Substitutions in a minibinder against adenosylcobinamide kinase

The target is adenosylcobinamide kinase from Bacillaceae, possibly a single domain of it, and the binder is a helical minibinder of 90 residues.

Target sequence: MHIIIGGAYAGKREHAAGSYPEAEWVKAGSDNLSGSAVTIVDNCEMLLREGRSSEEVLSWLHTLAERTHLVVILEEMGNGIVPAESSDRRLRDENGRLARKLVAAAETVDYAWHGLVDRRKP

Starting binder sequence: SEIREISEELLEAIRKDPEGYREIMLKYIDRLERIINSLEFKDEELRRKFKHMFDFARKTVDEVDDPEEYAEYFLGDLLELWERYEEEQQ

Co-folded model of the target and the binder:
Amino acid sequence: MHIIIGGAYAGKREHAAGSYPEAEWVKAGSDNLSGSAVTIVDNCEMLLREGRSSEEVLSWLHTLAERTHLVVILEEMGNGIVPAESSDRRLRDENGRLARKLVAAAETVDYAWHGLVDRRKP
Amino acid sequence: SEIREISEELLEAIRKDPEGYREIMLKYIDRLERIINSLEFKDEELRRKFKHMFDFARKTVDEVDDPEEYAEYFLGDLLELWERYEEEQQ
Repeated sequence: MHIIIGGAYAGKREHAAGSYPEAEWVKAGSDNLSGSAVTIVDNCEMLLREGRSSEEVLSWLHTLAERTHLVVILEEMGNGIVPAESSDRRLRDENGRLARKLVAAAETVDYAWHGLVDRRKP
Repeated sequence: SEIREISEELLEAIRKDPEGYREIMLKYIDRLERIINSLEFKDEELRRKFKHMFDFARKTVDEVDDPEEYAEYFLGDLLELWERYEEEQQ
């Protein structure tokens, strides 16, 4: 499993596309795989917004990882000019838990920051 | 600080004129960069991070779908670097 994490507009999608030009892109929550050797999943935070827990999202990602080499694009939250409000605290907490679990499980972790990519793992 | 004041101005300007986002963003990046370039840094890695942020924002200015959202992310990260600069001066 390869994780690409960073803020919005950090260049995560460009990095994923460049690293895996023939990967299949799959919508968050979909099980419709075409049998590609590599699958890219973006926008997992949308599943958290819909009310799924970090554990539920991780479980779904594990089912995909059994069938393909999984690349997960994950948005880092909480770095805006406007302070995070309490109504979004659950989402930030769940996203942070998901990120920590994915980083622990992944073989490769890249951090994207304003177009720079830093290999954090291995 | 002047960095914080300019940052608030940028966000307000984009909110008032989203169609002018490209010109507004480039103008304010130039203003912010001139201030940053006039400063003395104890940590040159921090100076390089500021420069990289400005260069990347210019490079991607035409690839932004949501100007206000982009400005909020850019300014959030800029102000985080600014806090690190202020701490370095103490």

Every structure and every outcome described here was computed, not measured, and no experiment has tested them.

The first mutant carried valine in place of Tyr70, on the binder's fourth helix. The substitution was predicted to produce looser binding than the incumbent, here the starting design. Tyr70 had lain against the target's Tyr9, a loop residue. The valine mutant's placement on the target was too uncertain for its contacts to be read, but valine is smaller and has no aromatic ring to set against Tyr9, which may explain the loss. The starting design remained the incumbent.

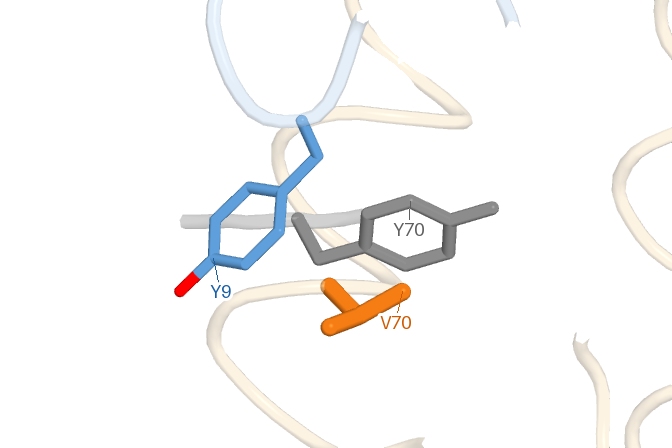
Valine (orange) in place of the binder's Tyr70 (gray), beside the target's Tyr9 (blue). In every panel, a dashed line is a polar contact in that particular model; some don't hold up in repeat predictions, and the text doesn't count them.

The second mutant had leucine in place of Glu72, also on helix 4. It was expected to bind the target less avidly than the incumbent. Glu72 had only grazed the target's loop at Gly80, Ile81 and Val82. No dependable placement emerged for the mutant, so the contacts do not explain the result; a greasy side chain at a lightly touched, probably exposed site may simply have gained little. The incumbent stood.

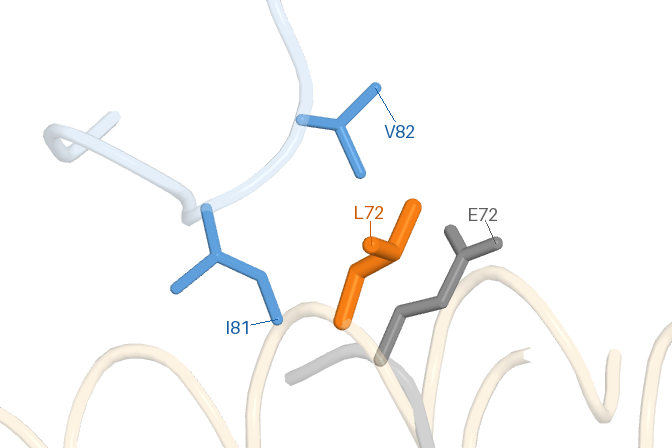
Leucine in place of the binder's Glu72, near the target's Ile81 and Val82.

Next came valine in place of Phe56, on helix 3. The predicted consequence was greatly weakened binding. Phe56 had rested on the target's His114 and Gly115, neighbors in a loop. The mutant's own contacts could not be read with confidence, but valine lacks the ring and much of the bulk of phenylalanine, a plausible reason for the fall. The starting design was kept.

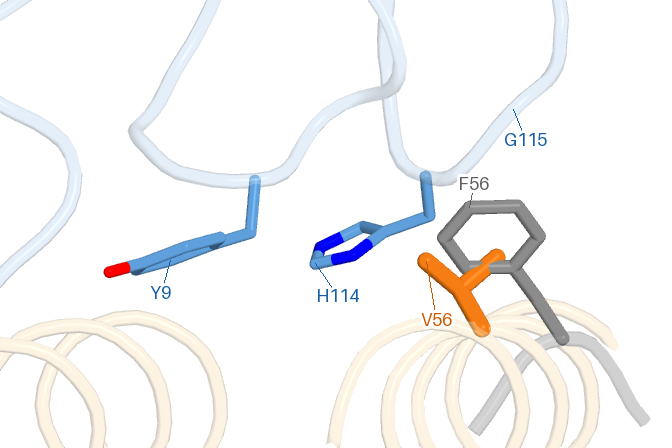
Valine in place of the binder's Phe56, with the target's Tyr9, His114 and Gly115.

The fourth mutant placed isoleucine in place of Tyr70. In the predictions it underperformed the incumbent. Isoleucine is bulkier than valine but equally without an aromatic ring, so it too may have been a poor partner for the target's Tyr9. Its modelled position was not secure enough to show what it touched instead. The incumbent did not change.

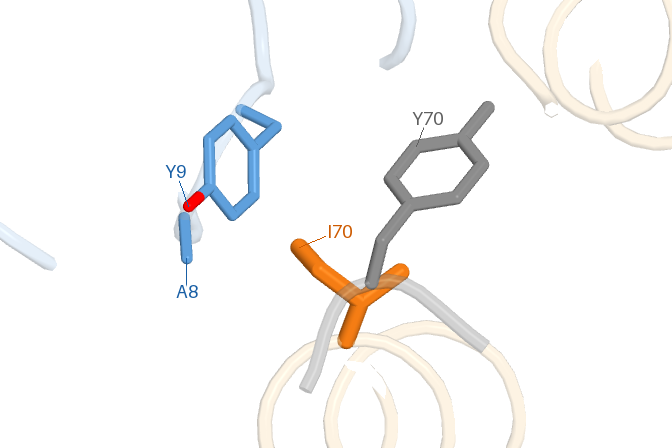
Isoleucine in place of the binder's Tyr70, near the target's Ala8 and Tyr9.

Arginine in place of Tyr70 followed, and it was predicted to produce looser binding than the incumbent. Arginine is long enough to reach the target's Tyr9, but it exchanges a neutral aromatic ring for a positive charge, which probably suited this site less well. Again the complex was not placed reliably, so no new contact can be cited. The starting design was retained.

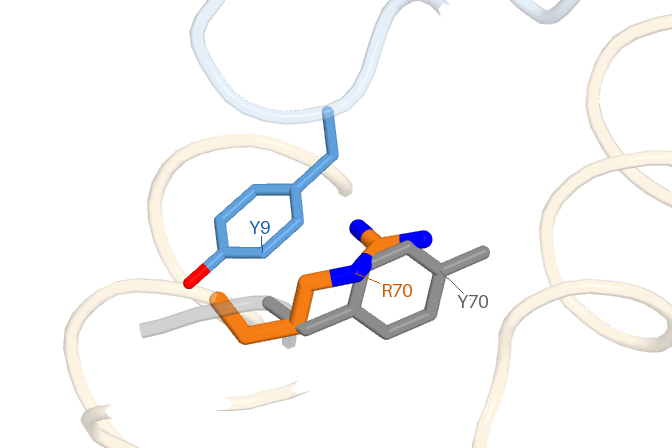
Arginine in place of the binder's Tyr70, beside the target's Tyr9.

The sixth mutant had leucine in place of Phe56. It was expected to bind the target far less avidly than the incumbent. Leucine is hydrophobic and fairly large, so greasiness alone was apparently not enough against the target's His114 and Gly115; the missing aromatic ring is the likelier cause. The mutant's contacts remained unresolved, and the incumbent stayed in place.

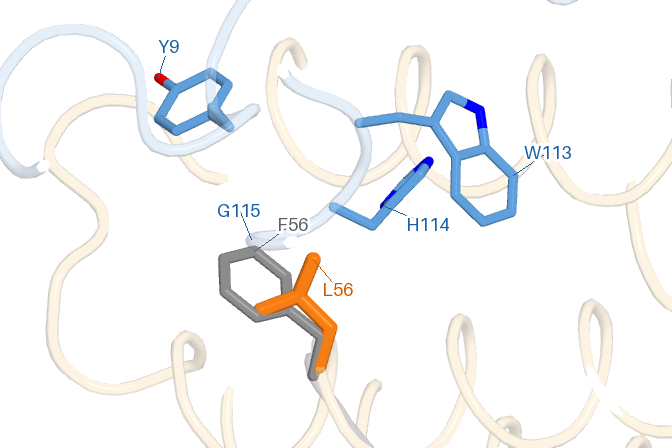
Leucine in place of the binder's Phe56, laid onto the earlier design's pose, with the target's Tyr9, Trp113, His114 and Gly115.

Glutamate was then tried in place of Leu79, on helix 4. The predicted consequence was weakened binding. Leu79 had made only slight contact with the target's Ile81. Putting a negative charge beside that hydrophobic residue is unfavorable in general, which may account for the result, although the mutant had no trustworthy pose to confirm it. The starting design was carried on.

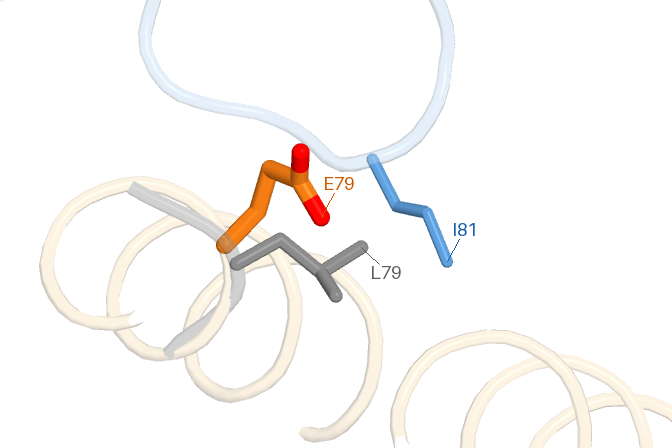
Glutamate in place of the binder's Leu79, laid onto the earlier design's pose, near the target's Ile81.

The eighth mutant had leucine in place of Met53, on helix 3. It was predicted to underperform the incumbent. Met53 had touched both Trp113, on a target strand, and His114 in the loop that follows. Leucine is also hydrophobic but shorter and branched, and may have fitted less well between them. Its actual contacts could not be established. The incumbent was unchanged.

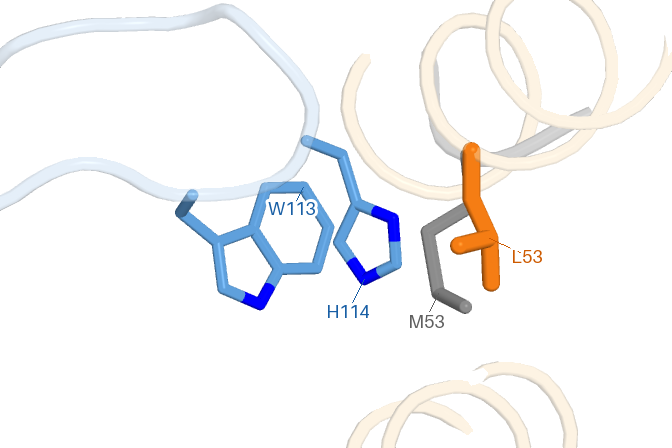
Leucine in place of the binder's Met53, with the target's Trp113 and His114.

Glycine in place of Phe56 was predicted to produce looser binding than the incumbent. Glycine has no side chain to cover the target's His114 and Gly115, and it tends to loosen a helix, so either effect could have contributed. The predicted drop was smaller than with valine or leucine, a difference the contacts do not explain, since none of the three was confidently placed. The starting design stayed.

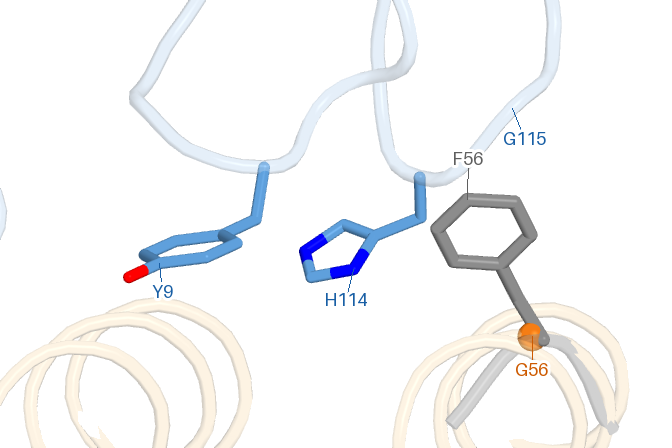
Glycine in place of the binder's Phe56, laid onto the earlier design's pose, with the target's Tyr9, His114 and Gly115.

The tenth mutant had isoleucine in place of Tyr73, on helix 4. It was expected to bind the target about as well as the incumbent. Both side chains lay against the target's Tyr9, though the binder's Glu69 lost its hydrogen bond to that residue. Hydrophobic contact from isoleucine may have been an adequate substitute here. With no clear gain, the starting design was kept.

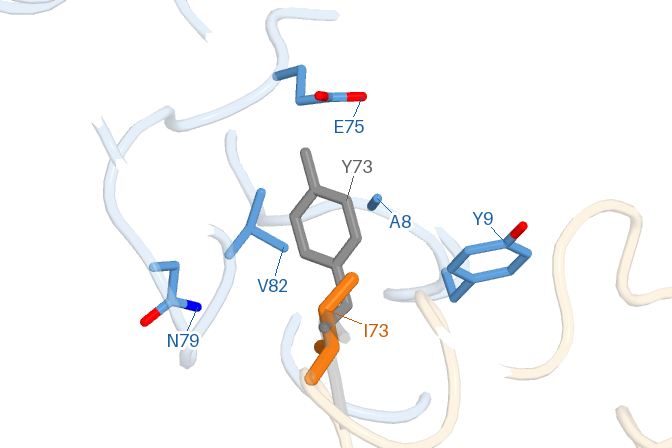
Isoleucine in place of the binder's Tyr73, with the target's Ala8, Tyr9, Glu75, Asn79 and Val82.

Tyrosine was next put in place of Phe56. The predicted consequence was strengthened binding. The new side chain still covered the target's His114 and Gly115, as phenylalanine had. Tyrosine keeps the ring and adds a polar hydroxyl, which may suit this mixed surface, though the listed contacts themselves were no different. This mutant became the incumbent, so what follows was built on Tyr56.

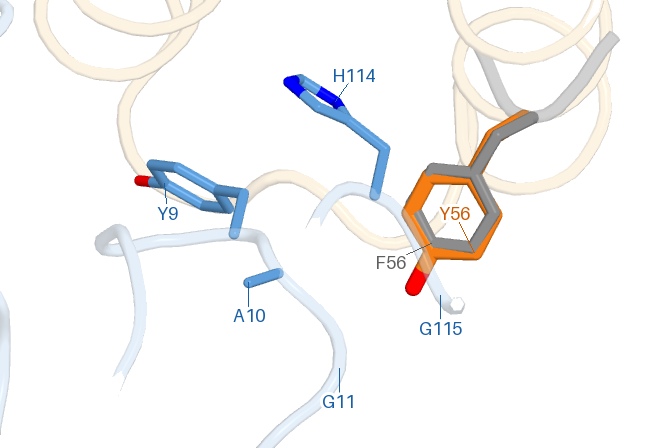
Tyrosine in place of the binder's Phe56, with the target's Tyr9, Ala10, Gly11, His114 and Gly115.

The next mutant had leucine in place of Ile6, on the binder's first helix. It was predicted to match the incumbent closely. Neither side chain had a steady contact with the target, and the two are hydrophobic and alike in size, so little change is unsurprising. The Tyr56 design was retained.

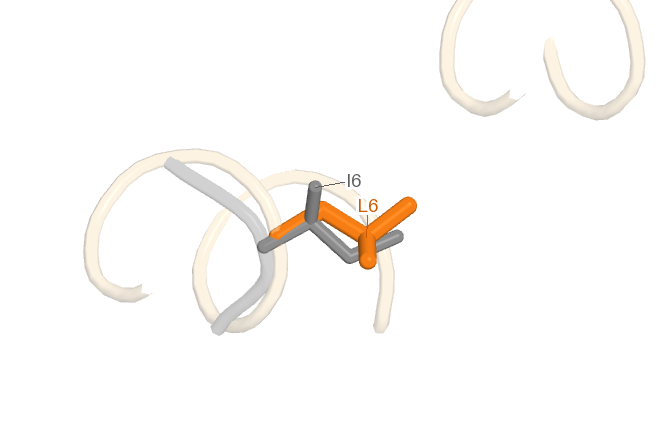
Leucine in place of the binder's Ile6, with no target residue close enough to be drawn.

Alanine in place of Glu72 was predicted to produce binding equivalent to the incumbent's. Glu72 had lain against the target's Ile81, while alanine only brushed Val82. Elsewhere, the backbones of the binder's Asp65 and Asp66 gained hydrogen bonds to the target's Tyr9, and Glu69 lost its contacts there. These shifts may have offset one another. The incumbent stood.

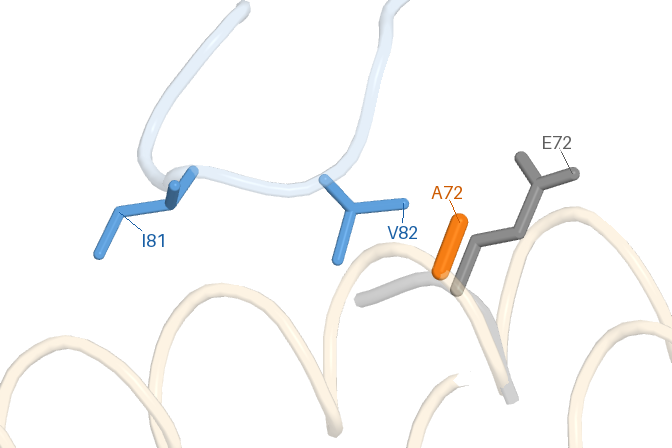
Alanine in place of the binder's Glu72, near the target's Ile81 and Val82.

Arginine in place of Tyr70 was then tested alongside Tyr56. This mutant was expected to bind the target less avidly than the incumbent. Here the pose was readable, and arginine did lie against the target's Tyr9, just as tyrosine had. Contact alone was therefore not enough; the loss of an aromatic, uncharged side chain remains the plausible reason. The incumbent was not replaced.

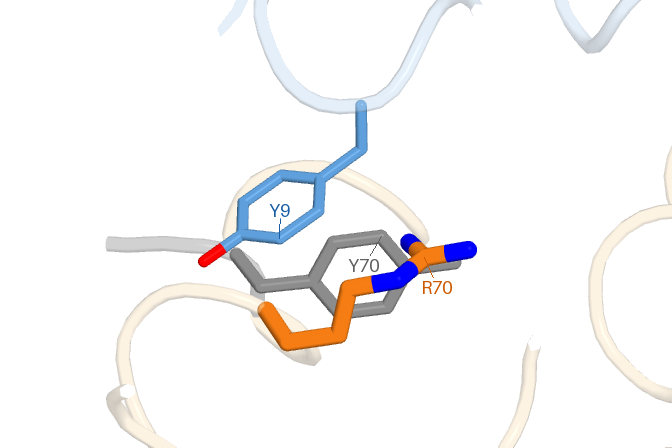
Arginine in place of the binder's Tyr70, in the design with Tyr56, beside the target's Tyr9.

Histidine was placed in place of Glu69, on helix 4. The predicted consequence was greatly strengthened binding. Glu69 had touched and hydrogen-bonded the target's Tyr9; His69 instead lay against Ala8 and Glu75, with a hydrogen bond to Glu75. Histidine is a better neighbor than glutamate for an acidic residue, which probably helped. Tyr56 also gained a hydrogen bond to the backbone of Tyr9, and Asp65 bonded Tyr9 through both backbone and side chain, while His52 lost its packing on His114. This mutant became the incumbent.

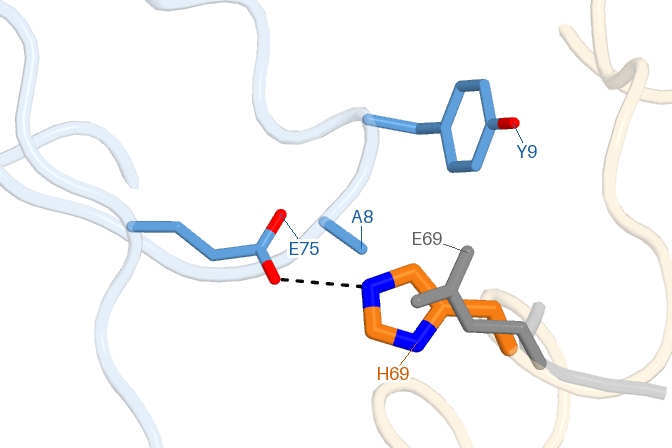
Histidine in place of the binder's Glu69, with the target's Ala8, Tyr9 and Glu75.

The following mutant had serine in place of Ala57, on helix 3. It was predicted to underperform the incumbent. Neither residue steadily touched the target, so any effect was indirect. Tyr56 lost its hydrogen bond to the backbone of Tyr9, Asp65 lost its backbone bond to the same residue, and Asp77 no longer packed on His114. Why a small added hydroxyl should accompany these losses is not clear from the contacts. The design with Tyr56 and His69 was kept.

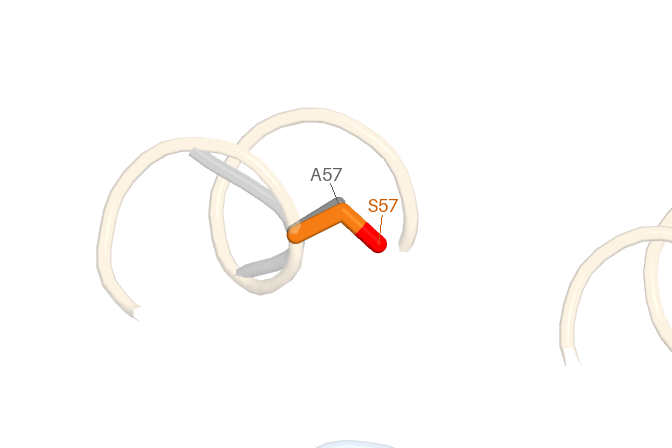
Serine in place of the binder's Ala57, with no target residue close enough to be drawn.

Leucine in place of Met53, now in the design with Tyr56 and His69, was predicted to produce looser binding than the incumbent. Leucine kept contact with the target's His114 but not with Trp113, and the binder's Lys49 also came away from Trp113. Asp77 gained a hydrogen bond to Trp113, while Tyr73 lost one to the backbone of Met77. The shorter, branched side chain may again have filled the site less well. The incumbent remained.

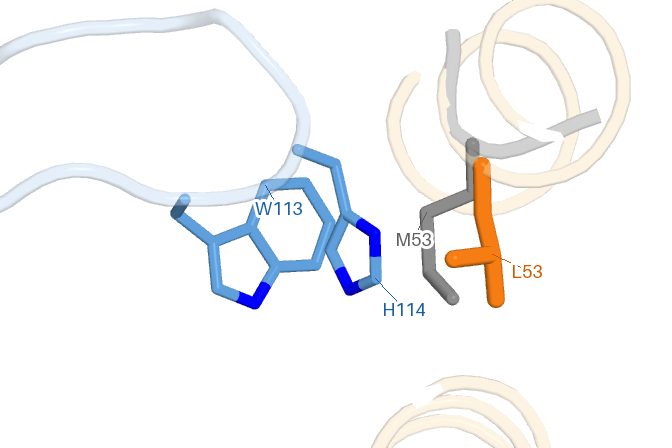
Leucine in place of the binder's Met53, in the design with Tyr56 and His69, with the target's Trp113 and His114.

The mutant with serine in place of Asp77, on helix 4, was expected to bind the target more avidly than the incumbent. Serine kept both the packing on the target's His114 and the hydrogen bond to it. Tyr73 newly packed on Ala10 and His114 and bonded the backbone of His114. A smaller, uncharged residue may have given Tyr73 room to settle. In exchange, Met53 lost its contact with Trp113 and Asp65 its backbone bond to Tyr9. This mutant became the incumbent.

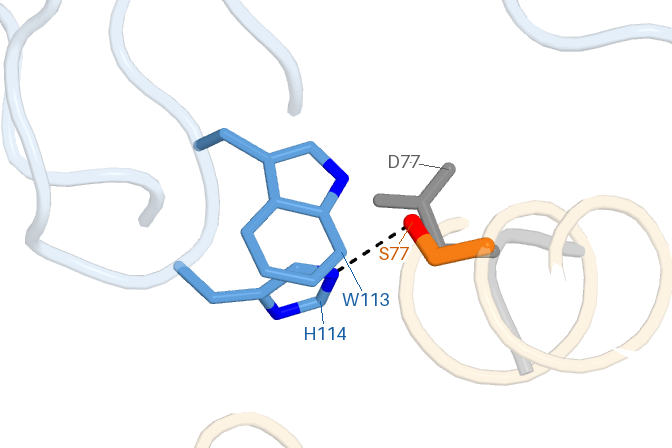
Serine in place of the binder's Asp77, with the target's Trp113 and His114.

That design, with Tyr56, His69 and Ser77, was the best of the series, and its predicted binding was far stronger than the starting design's.

Final binder sequence: SEIREISEELLEAIRKDPEGYREIMLKYIDRLERIINSLEFKDEELRRKFKHMFDYARKTVDEVDDPEHYAEYFLGSLLELWERYEEEQQ

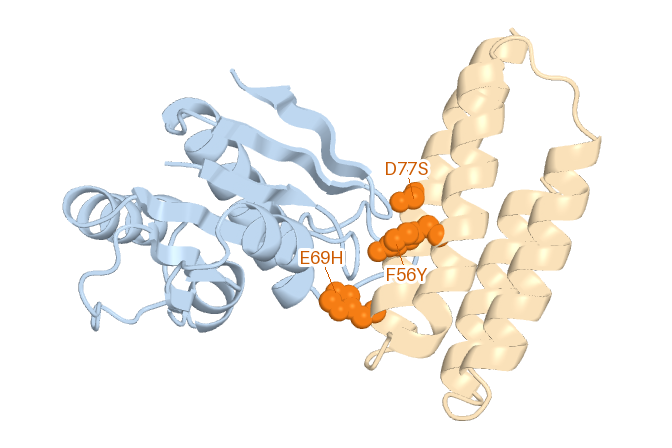
The whole final complex, with the target in pale blue, the binder in pale orange and the substituted side chains as orange spheres.

Taken together, the predictions favor a binder that grips two neighboring loop regions of the target, around Tyr9 and around His114. Position 56 should be aromatic, with tyrosine preferred to phenylalanine; valine, leucine and glycine were all predicted to be worse. Position 70 should remain tyrosine against Tyr9, since valine, isoleucine and arginine all lost ground. Position 53 favors methionine over leucine, although its contact with Trp113 does not seem essential, because the best design lacks it. Position 69 favors histidine, which can pair with the acidic Glu75, over glutamate. Position 77 favors a small polar residue that still bonds His114, over aspartate. Tyr73 is less settled: isoleucine served about equally well in the starting design, but tyrosine makes more contacts in the final one, where the exchange was not retried. At the edge near Ile81, position 79 should stay hydrophobic and avoid a negative charge, while position 72 tolerates alanine but not leucine. Ala57 is best left alone, even though it does not touch the target, and Ile6 can become leucine with little expected effect.